# Fitting a minibinder to an archaeal DtxR family regulator

The surface the binder covers is mostly helical, with a stretch of hydrophobic side chains bordered by acidic and polar ones. It belongs to an archaeal manganese-dependent transcriptional regulator of the DtxR family. The binder has 64 residues, arranged as an N-terminal loop and two helices.

Target sequence: MDVTETEARYLKIIYRKKHEEGREVNTTGLADSLDVSPGTVTETLQKLDKKDYLNYEPYHGVKLTKIGKEKSKKLLRKHRILETFLVGLLDYKEVEACQEACTLDYHISENVINSICSLLGHPEKCPCGKYIFKNPKKS

Starting binder: NYKLPIRYNEETIAELRKILALIQKKMVEVRIEGGDSLSAEEAYKALEKISKRLEKKIEELRKN

The predicted pose of the binder on its target:
């Protein structure tokens, strides 16, 4: 099952906090980060749990499954390639590029992303210094 | 600072035109798939802004 745009935002935030920043992820922190109610966070986490992207237990936090980690990395790859394109080619400021990439990454196809990645010379890092995950099966 | 090859390379301009066409196609798809939603409208406007900046960049590269 694929994720909604909202669910994709959750996966990206959870991956960044847990696997890049080494931080705990709980419903309060997600509610603050996403500017939504705790009830909305719980509902979204339950949907992602049902889709097998993560395991959510009330009061014990959130843990991505293997499939959840892989999906999160693909979403972050799209985001970071877009940021690199916007800053590097189209003269966006970093903050602006981050905001636009958040709006667009869910909506942009892998085909478009891969074309941009090739044009940019397969960059290894975005302007913010984060790694751009590789696409091992695609160009 | 990210650097892009600056030369007037016809292959580079052709690739940018392909990316532009893909973005313009996605603008149409976002409206069809998202209907009247605020998320779809925001995505469309973001793609439109990128499309316009990309068109301008292609023109600048062609003229240099």
């Amino acid at each position: 099952m694929d994720v909604t745009e909202t669910e994709a935002r959750y996966l990206k935030i959870i991956y960044r906090k847990k696997h890049e920043e080494g931080r705990e992820v709980n419903t309060t922190g997600l509610a603050d980060s996403l500017d939504v109610s705790p009830g909305t966070v719980t509902e979204t986490l339950q949907k992602l749990d049902k889709k097998d992207y993560l395991n959510y237990e009330p009061y014990h936090g959130v843990k991505l499954t293997k499939i959840g980690k892989e999906k999160s990395k693909k979403l972050l790859r799209k985001h970071r390639i877009l940021e690199t394109f916007l800053v590097g080619l189209l003269d966006y400021k970093e903050v602006e590029a981050c905001q636009e990439a958040c709006t667009l990454d869910y909506h942009i196809s892998e085909n478009v992303i891969n074309s941009i990645c090739s044009l940019l010379g397969h960059p290894e890092k975005c302007p913010c210094g984060k790694y751009i995950f590789k696409n091992p099966k695609k160009s | 600072n990210y650097k892009l090859p600056i030369r007037y390379n016809e292959e580079t301009i052709a690739e940018l035109r392909k990316i532009l066409a893909l973005i313009q196609k996605k603008m149409v798809e976002v409206r069809i798939e998202g209907g009247d939603s605020l998320s779809a409208e925001e995505a469309y406007k973001a793609l439109e802004k990128i499309s316009k900046r990309l068109e301008k960049k292609i023109e600048e590269l062609r003229k240099n």

None of these binders has been made or assayed, so all structures and effects on binding are computed predictions. Each step applies one or more replacements to the current lead, the best design so far, and is judged against it. Replacements always refer to binder residues.

## The two helices and their polar borders

Step 1. What follows from p.Leu22Met in helix 1 together with p.Lys49Arg in helix 2?

Prediction: The pair is predicted to improve binding, and this design becomes the current lead. Met22 keeps the leucine's contact with target Val112. Lys49 lay against target Tyr92 and formed a salt bridge with Glu96, whereas Arg49 pairs with Glu100. Binder Arg53 also loses its bridge to Glu96. Flexible methionine may settle more easily, or arginine's broad charged group may suit Glu100, but the two effects cannot be separated.

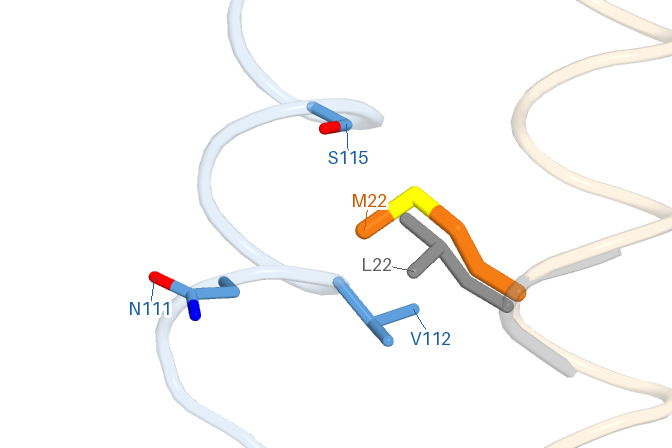
The p.Leu22Met site, with the old side chain in gray, the new one in orange, and target Asn111, Val112 and Ser115 in blue. Dashes in these pictures mark polar contacts in a single prediction; the text counts only contacts that most of the models share.

Step 2. How does the binder respond to p.Lys18Asp, p.Ala46His and p.Arg53Met?

Prediction: Predicted affinity decreases sharply. Asp18 loses the lysine's marginal contact with target Ser115. His46 hydrogen-bonds to target Glu100 but gives up the alanine's contact with Leu104. Met53 still lies against target Leu90 and Tyr92, yet cannot make arginine's hydrogen bond to the Leu90 backbone. That missing bond and the extra bulk at position 46 are both plausible costs.

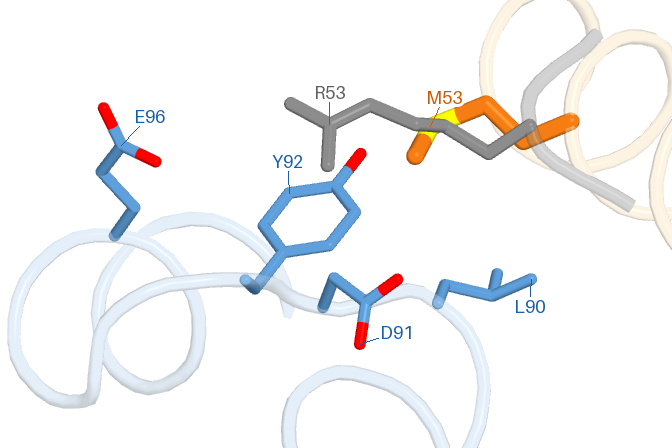
The p.Arg53Met site with target Leu90, Asp91, Tyr92 and Glu96.

Step 3. What does a charge reversal in helix 2, p.Glu42Lys, do?

Prediction: It is expected to enhance affinity, and Lys42 joins the current lead. Old and new side chains both only graze target Thr103, and the binder's loop loses contacts with target Val87 and Leu120, so the contacts do not explain the gain. A positive charge may simply suit a target helix that carries Glu96 and Glu100.

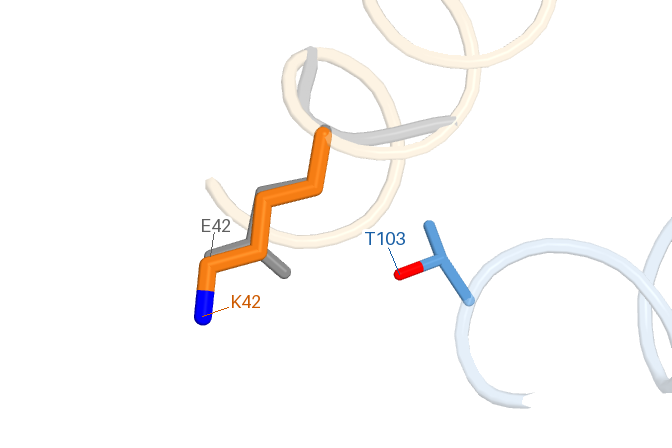
The p.Glu42Lys site beside target Thr103.

## The hydrophobic face and its margins

Step 4. What is the effect of combining p.Thr12Asp, p.Ile19Trp and p.Leu47Tyr?

Prediction: Together they are predicted to impair binding severely. Ile19 nestled among target Ser115, Ile116 and Leu119; Trp19 keeps Ile116 and reaches Phe85 but loses the other two. Asp12 brings a charge against target Leu119, while Tyr47 retains the contact with Leu104. Binder Met22 and Lys26 also lose contacts, suggesting that the larger rings displace helix 1.

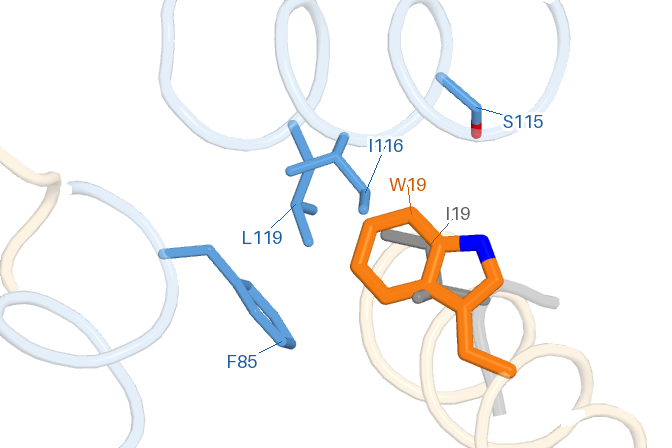
The p.Ile19Trp site with target Phe85, Ser115, Ile116 and Leu119.

Step 5. How does p.Tyr8Phe in the binder's loop fare?

Prediction: Predicted affinity is essentially unchanged, so the current lead stays. Tyr8 had no stable partner, while Phe8, lacking the hydroxyl, rests against target Leu89. The pairing is chemically sensible, but an added contact need not bring a gain.

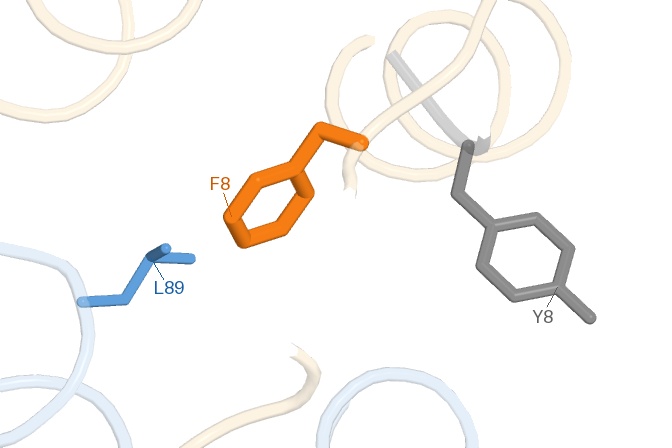
The p.Tyr8Phe site beside target Leu89.

Step 6. What happens with p.Ile19Tyr, p.Leu47Ile and p.Arg53Phe?

Prediction: The combination is expected to reduce affinity greatly. Tyr19 keeps the isoleucine's partners and adds a hydrogen bond to the target Ser115 backbone, and Ile47 still meets Leu104. Phe53 stays against target Leu90 and Tyr92 but forfeits arginine's hydrogen bonds to the Leu90 and Asp91 backbone. Those losses, or crowding by the ring at position 19, may outweigh the new bond.

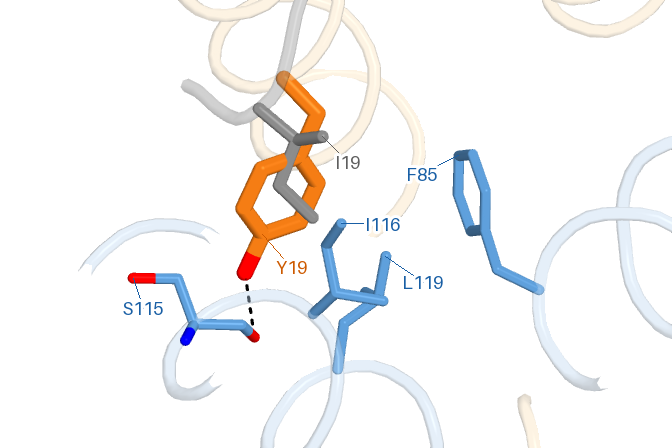
The p.Ile19Tyr site with target Phe85, Ser115, Ile116 and Leu119.

Step 7. Do p.Thr12Gln and p.Glu29Arg, both in helix 1, alter binding?

Prediction: Predicted affinity decreases. Neither original residue has a steady target contact; Gln12 merely brushes target Leu119, and Arg29 finds no partner. Binder Lys57 loses its contact with target Leu90, but the contacts offer no clear explanation.

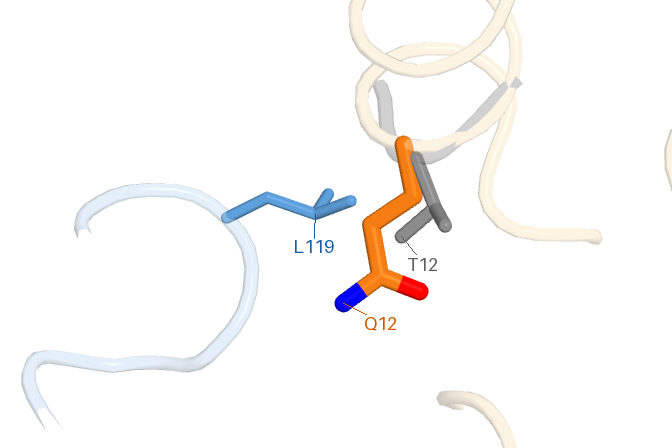
The p.Thr12Gln site near target Leu119.

Step 8. What comes of trimming helix 2 with p.Ile50Val and p.Ser51Ala?

Prediction: No appreciable change in binding is predicted, and the pair is not kept. Val50 preserves the isoleucine's contact with target Leu86, while position 51 stays clear of the target. A slightly smaller branched, nonpolar side chain appears sufficient at position 50.

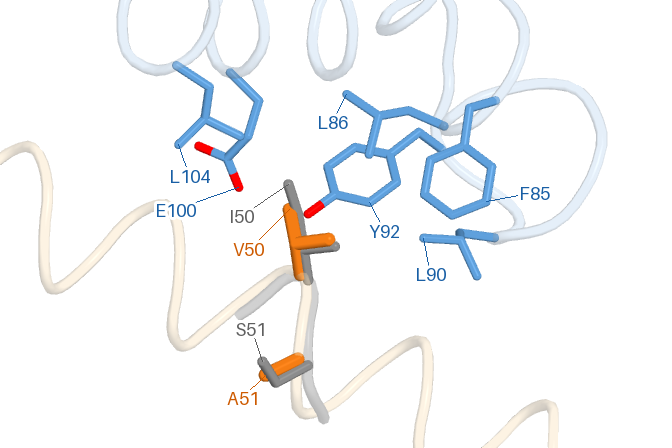
The p.Ile50Val and p.Ser51Ala sites with target Phe85, Leu86, Leu90, Tyr92, Glu100 and Leu104.

Step 9. Where do p.Leu4Ala, p.Ala46Ile and p.Leu47His leave the design?

Prediction: Predicted affinity decreases steeply. Shortening loop residue 4 removes its contact with target Leu89. Ile46 trades target Leu104 for Glu100, and His47 sets a polar ring against Leu104. Binder Ile19 also loses touch with target Ser115 and Leu119, so the hydrophobic fit seems disturbed across both helices.

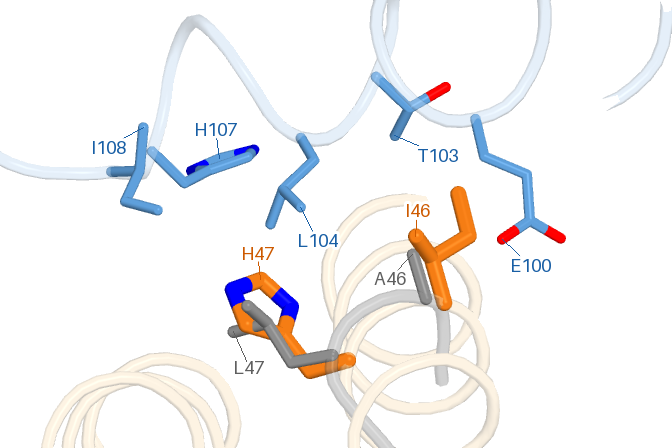
The p.Ala46Ile and p.Leu47His sites with target Glu100, Thr103, Leu104, His107 and Ile108.

Step 10. What does p.Ile19His do on its own?

Prediction: This replacement is predicted to impair binding strongly. His19 keeps contact with target Ser115, Ile116 and Leu119 and adds hydrogen bonds to Ser115, including its backbone. However, binder Leu16 loses target Leu119, and Met22 loses Asn111. Designs with tryptophan and tyrosine here also fare badly, so the site probably prefers a compact aliphatic side chain to a ring, even one that makes hydrogen bonds.

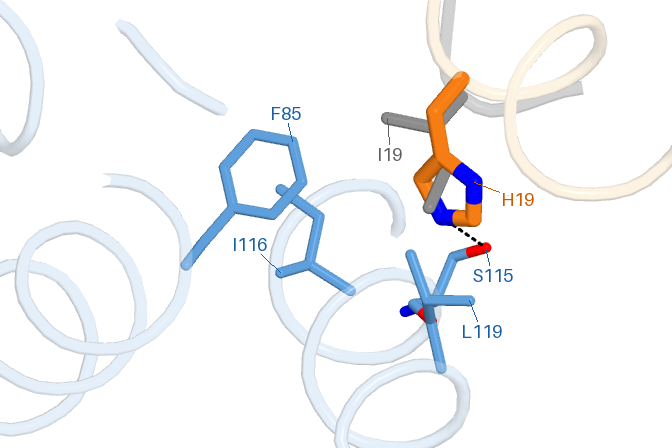
The p.Ile19His site with target Phe85, Ser115, Ile116 and Leu119.

## The ends and edges of the interface

Step 11. What results from p.Leu20Lys combined with the reversions p.Met22Leu and p.Arg49Lys?

Prediction: The set is expected to reduce affinity markedly. Met22 touched target Asn111, Val112 and Ser115, whereas Leu22 meets Ile108 instead. Lys49 pairs with target Glu96 in place of Glu100. The result agrees with step 1, although Lys20 may share the blame: position 20 makes no steady target contact, but a charge there could unsettle the binder's own fold.

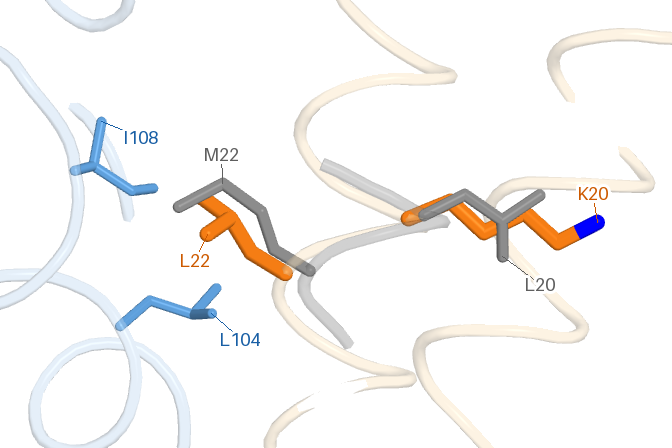
The p.Met22Leu and p.Leu20Lys sites with target Leu104 and Ile108, the old binder laid onto the new pose.

Step 12. How does p.Lys26Ile in helix 1 compare with the current lead?

Prediction: Predicted affinity stays about level, and the replacement is not adopted. The lysine's hydrogen bond to the target His107 backbone gives way to nonpolar contacts with Ile108 and Val112. Binder Ser39 also loses its bond to His107. These changes may offset one another, or this edge may contribute little.

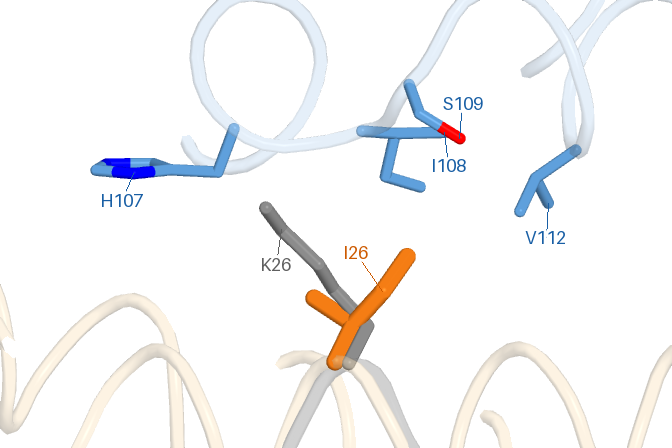
The p.Lys26Ile site with target His107, Ile108, Ser109 and Val112.

Step 13. What is the effect of p.Tyr2His in the loop and p.Lys57Leu in helix 2?

Prediction: Binding is predicted to remain much the same, leaving the current lead in place. Tyr2 only skimmed target Gly88 and Leu89, and His2 has no steady partner. Leu57 touches target Leu90 just as the lysine did, presumably standing in for its hydrocarbon stem.

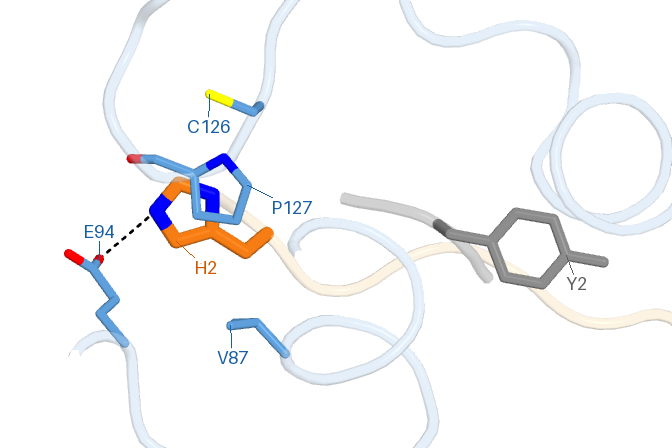
The p.Tyr2His site with target Val87, Glu94, Cys126 and Pro127, the old binder laid onto the new pose.

## The inward faces and flanks of the helices

Step 14. How does helix 2 take p.Ala46Leu, p.Leu47Asp and p.Leu54Tyr?

Prediction: The trio is expected to reduce affinity. Leu46 keeps the alanine's contacts and adds target Glu100, but Asp47 loses target Leu104. Tyr54 gives up target Phe85 and retains only a faint contact with Leu90. The likely cost is the loss of both leucines from a nonpolar surface, although bulk at position 46 may contribute.

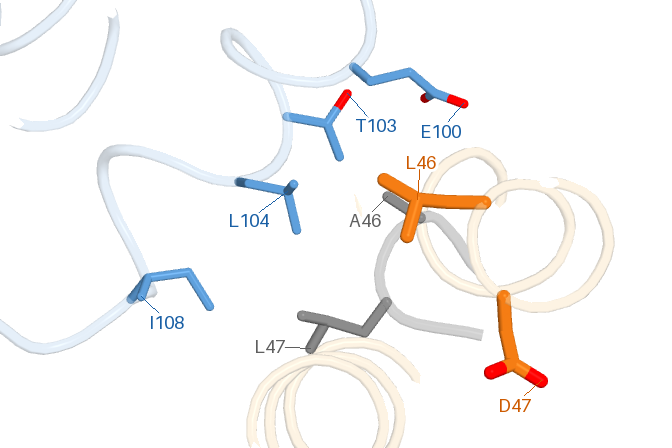
The p.Ala46Leu and p.Leu47Asp sites with target Glu100, Thr103, Leu104 and Ile108.

Step 15. What follows from p.Ser39Asn, p.Ile50Ser and p.Leu54Thr?

Prediction: A large decrease in affinity is predicted. Asn39 loses the serine's hydrogen bonds to target Glu5 and His107. Ser50 and Thr54 make only glancing contact where isoleucine met target Leu86 and leucine met Phe85 and Leu90. Small polar side chains probably leave this hydrophobic patch poorly covered, though the lost bonds may matter too.

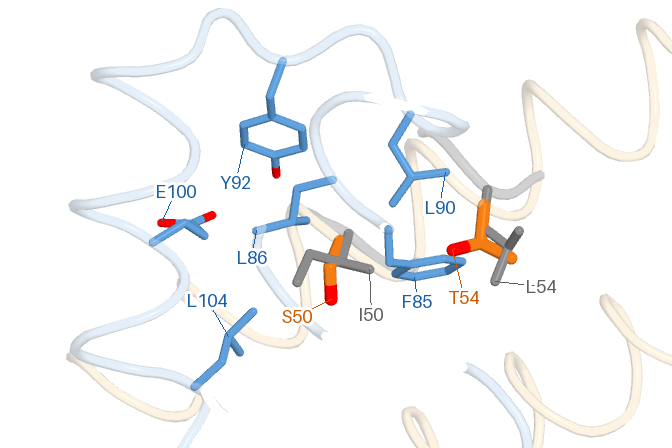
The p.Ile50Ser and p.Leu54Thr sites with target Phe85, Leu86, Leu90, Tyr92, Glu100 and Leu104.

Step 16. Does p.Ile32Val in helix 1 make a difference?

Prediction: The expected affinity scarcely moves, and Ile32 stays. Neither side chain makes steady contact with the target, which fits a neutral result for so conservative a replacement.

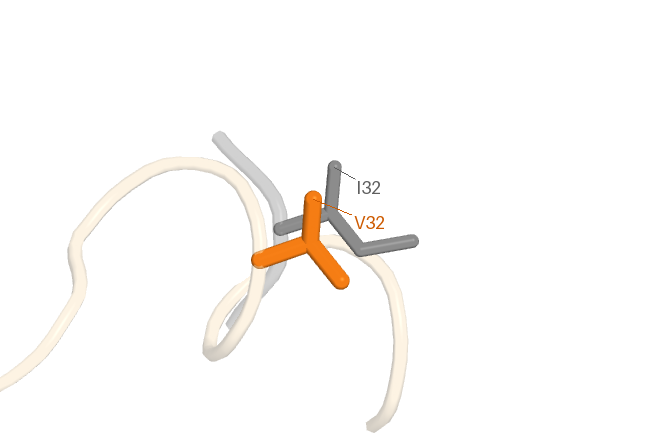
The p.Ile32Val site, with no target residue close enough to be drawn.

Step 17. What do p.Glu15Gln, p.Leu16Met and p.Lys26Thr do to helix 1?

Prediction: Predicted affinity increases, and all three enter the current lead. Gln15 keeps the contact with target Leu119 without glutamate's charge, and Met16 spans Leu119 and Leu89. Thr26 loses the hydrogen bond to the target His107 backbone, which step 12 suggests is dispensable. Binder Ile6 and Tyr8 gain contacts with target Leu120 and Leu89, respectively. Better coverage of these leucines may explain the gain, but no single replacement can be credited.

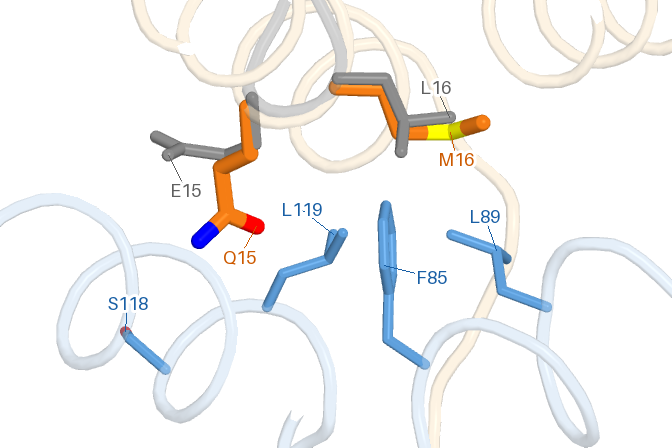
The p.Leu16Met and p.Glu15Gln sites with target Phe85, Leu89, Ser118 and Leu119.

## The whole interface

The design from step 17 is the best overall, with a confidently modelled interface and predicted binding far better than the start. It carries p.Glu15Gln, p.Leu16Met, p.Leu22Met, p.Lys26Thr, p.Glu42Lys and p.Lys49Arg.

Final binder: NYKLPIRYNEETIAQMRKILAMIQKTMVEVRIEGGDSLSAEKAYKALERISKRLEKKIEELRKN

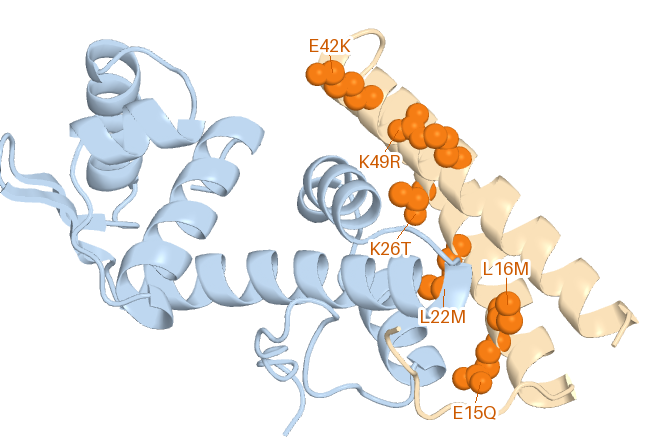
The final complex, with the target in pale blue, the binder in pale orange, and side chains that differ from the start as orange spheres.

The predictions favor a nonpolar, largely aliphatic center. In helix 1, Ile19 fits against target Ser115, Ile116 and Leu119, flanked by methionines at 16 and 22. In helix 2, small Ala46 and Leu47 cover target Leu104, isoleucine or valine at 50 meets Leu86, and Leu54 covers Phe85 and Leu90. Loop residue Leu4 extends this coverage to target Leu89 and Leu120.

At the border, they favor Arg49 paired with target Glu100, Arg53 bonded to the Leu90 backbone, Ser39 bonded to Glu5 and His107, and lysine over glutamate at 42. Binder positions 2, 8, 26, 32 and 57 appear more tolerant.

The clearest thing to avoid is a ring at binder position 19. Bulk at 46, polar side chains at 47, 50 and 54, and loss of Arg53 also look unfavorable, though these are seen only in combinations. On this target, the predictions favor a close hydrophobic fit over extra hydrogen bonds that disturb it.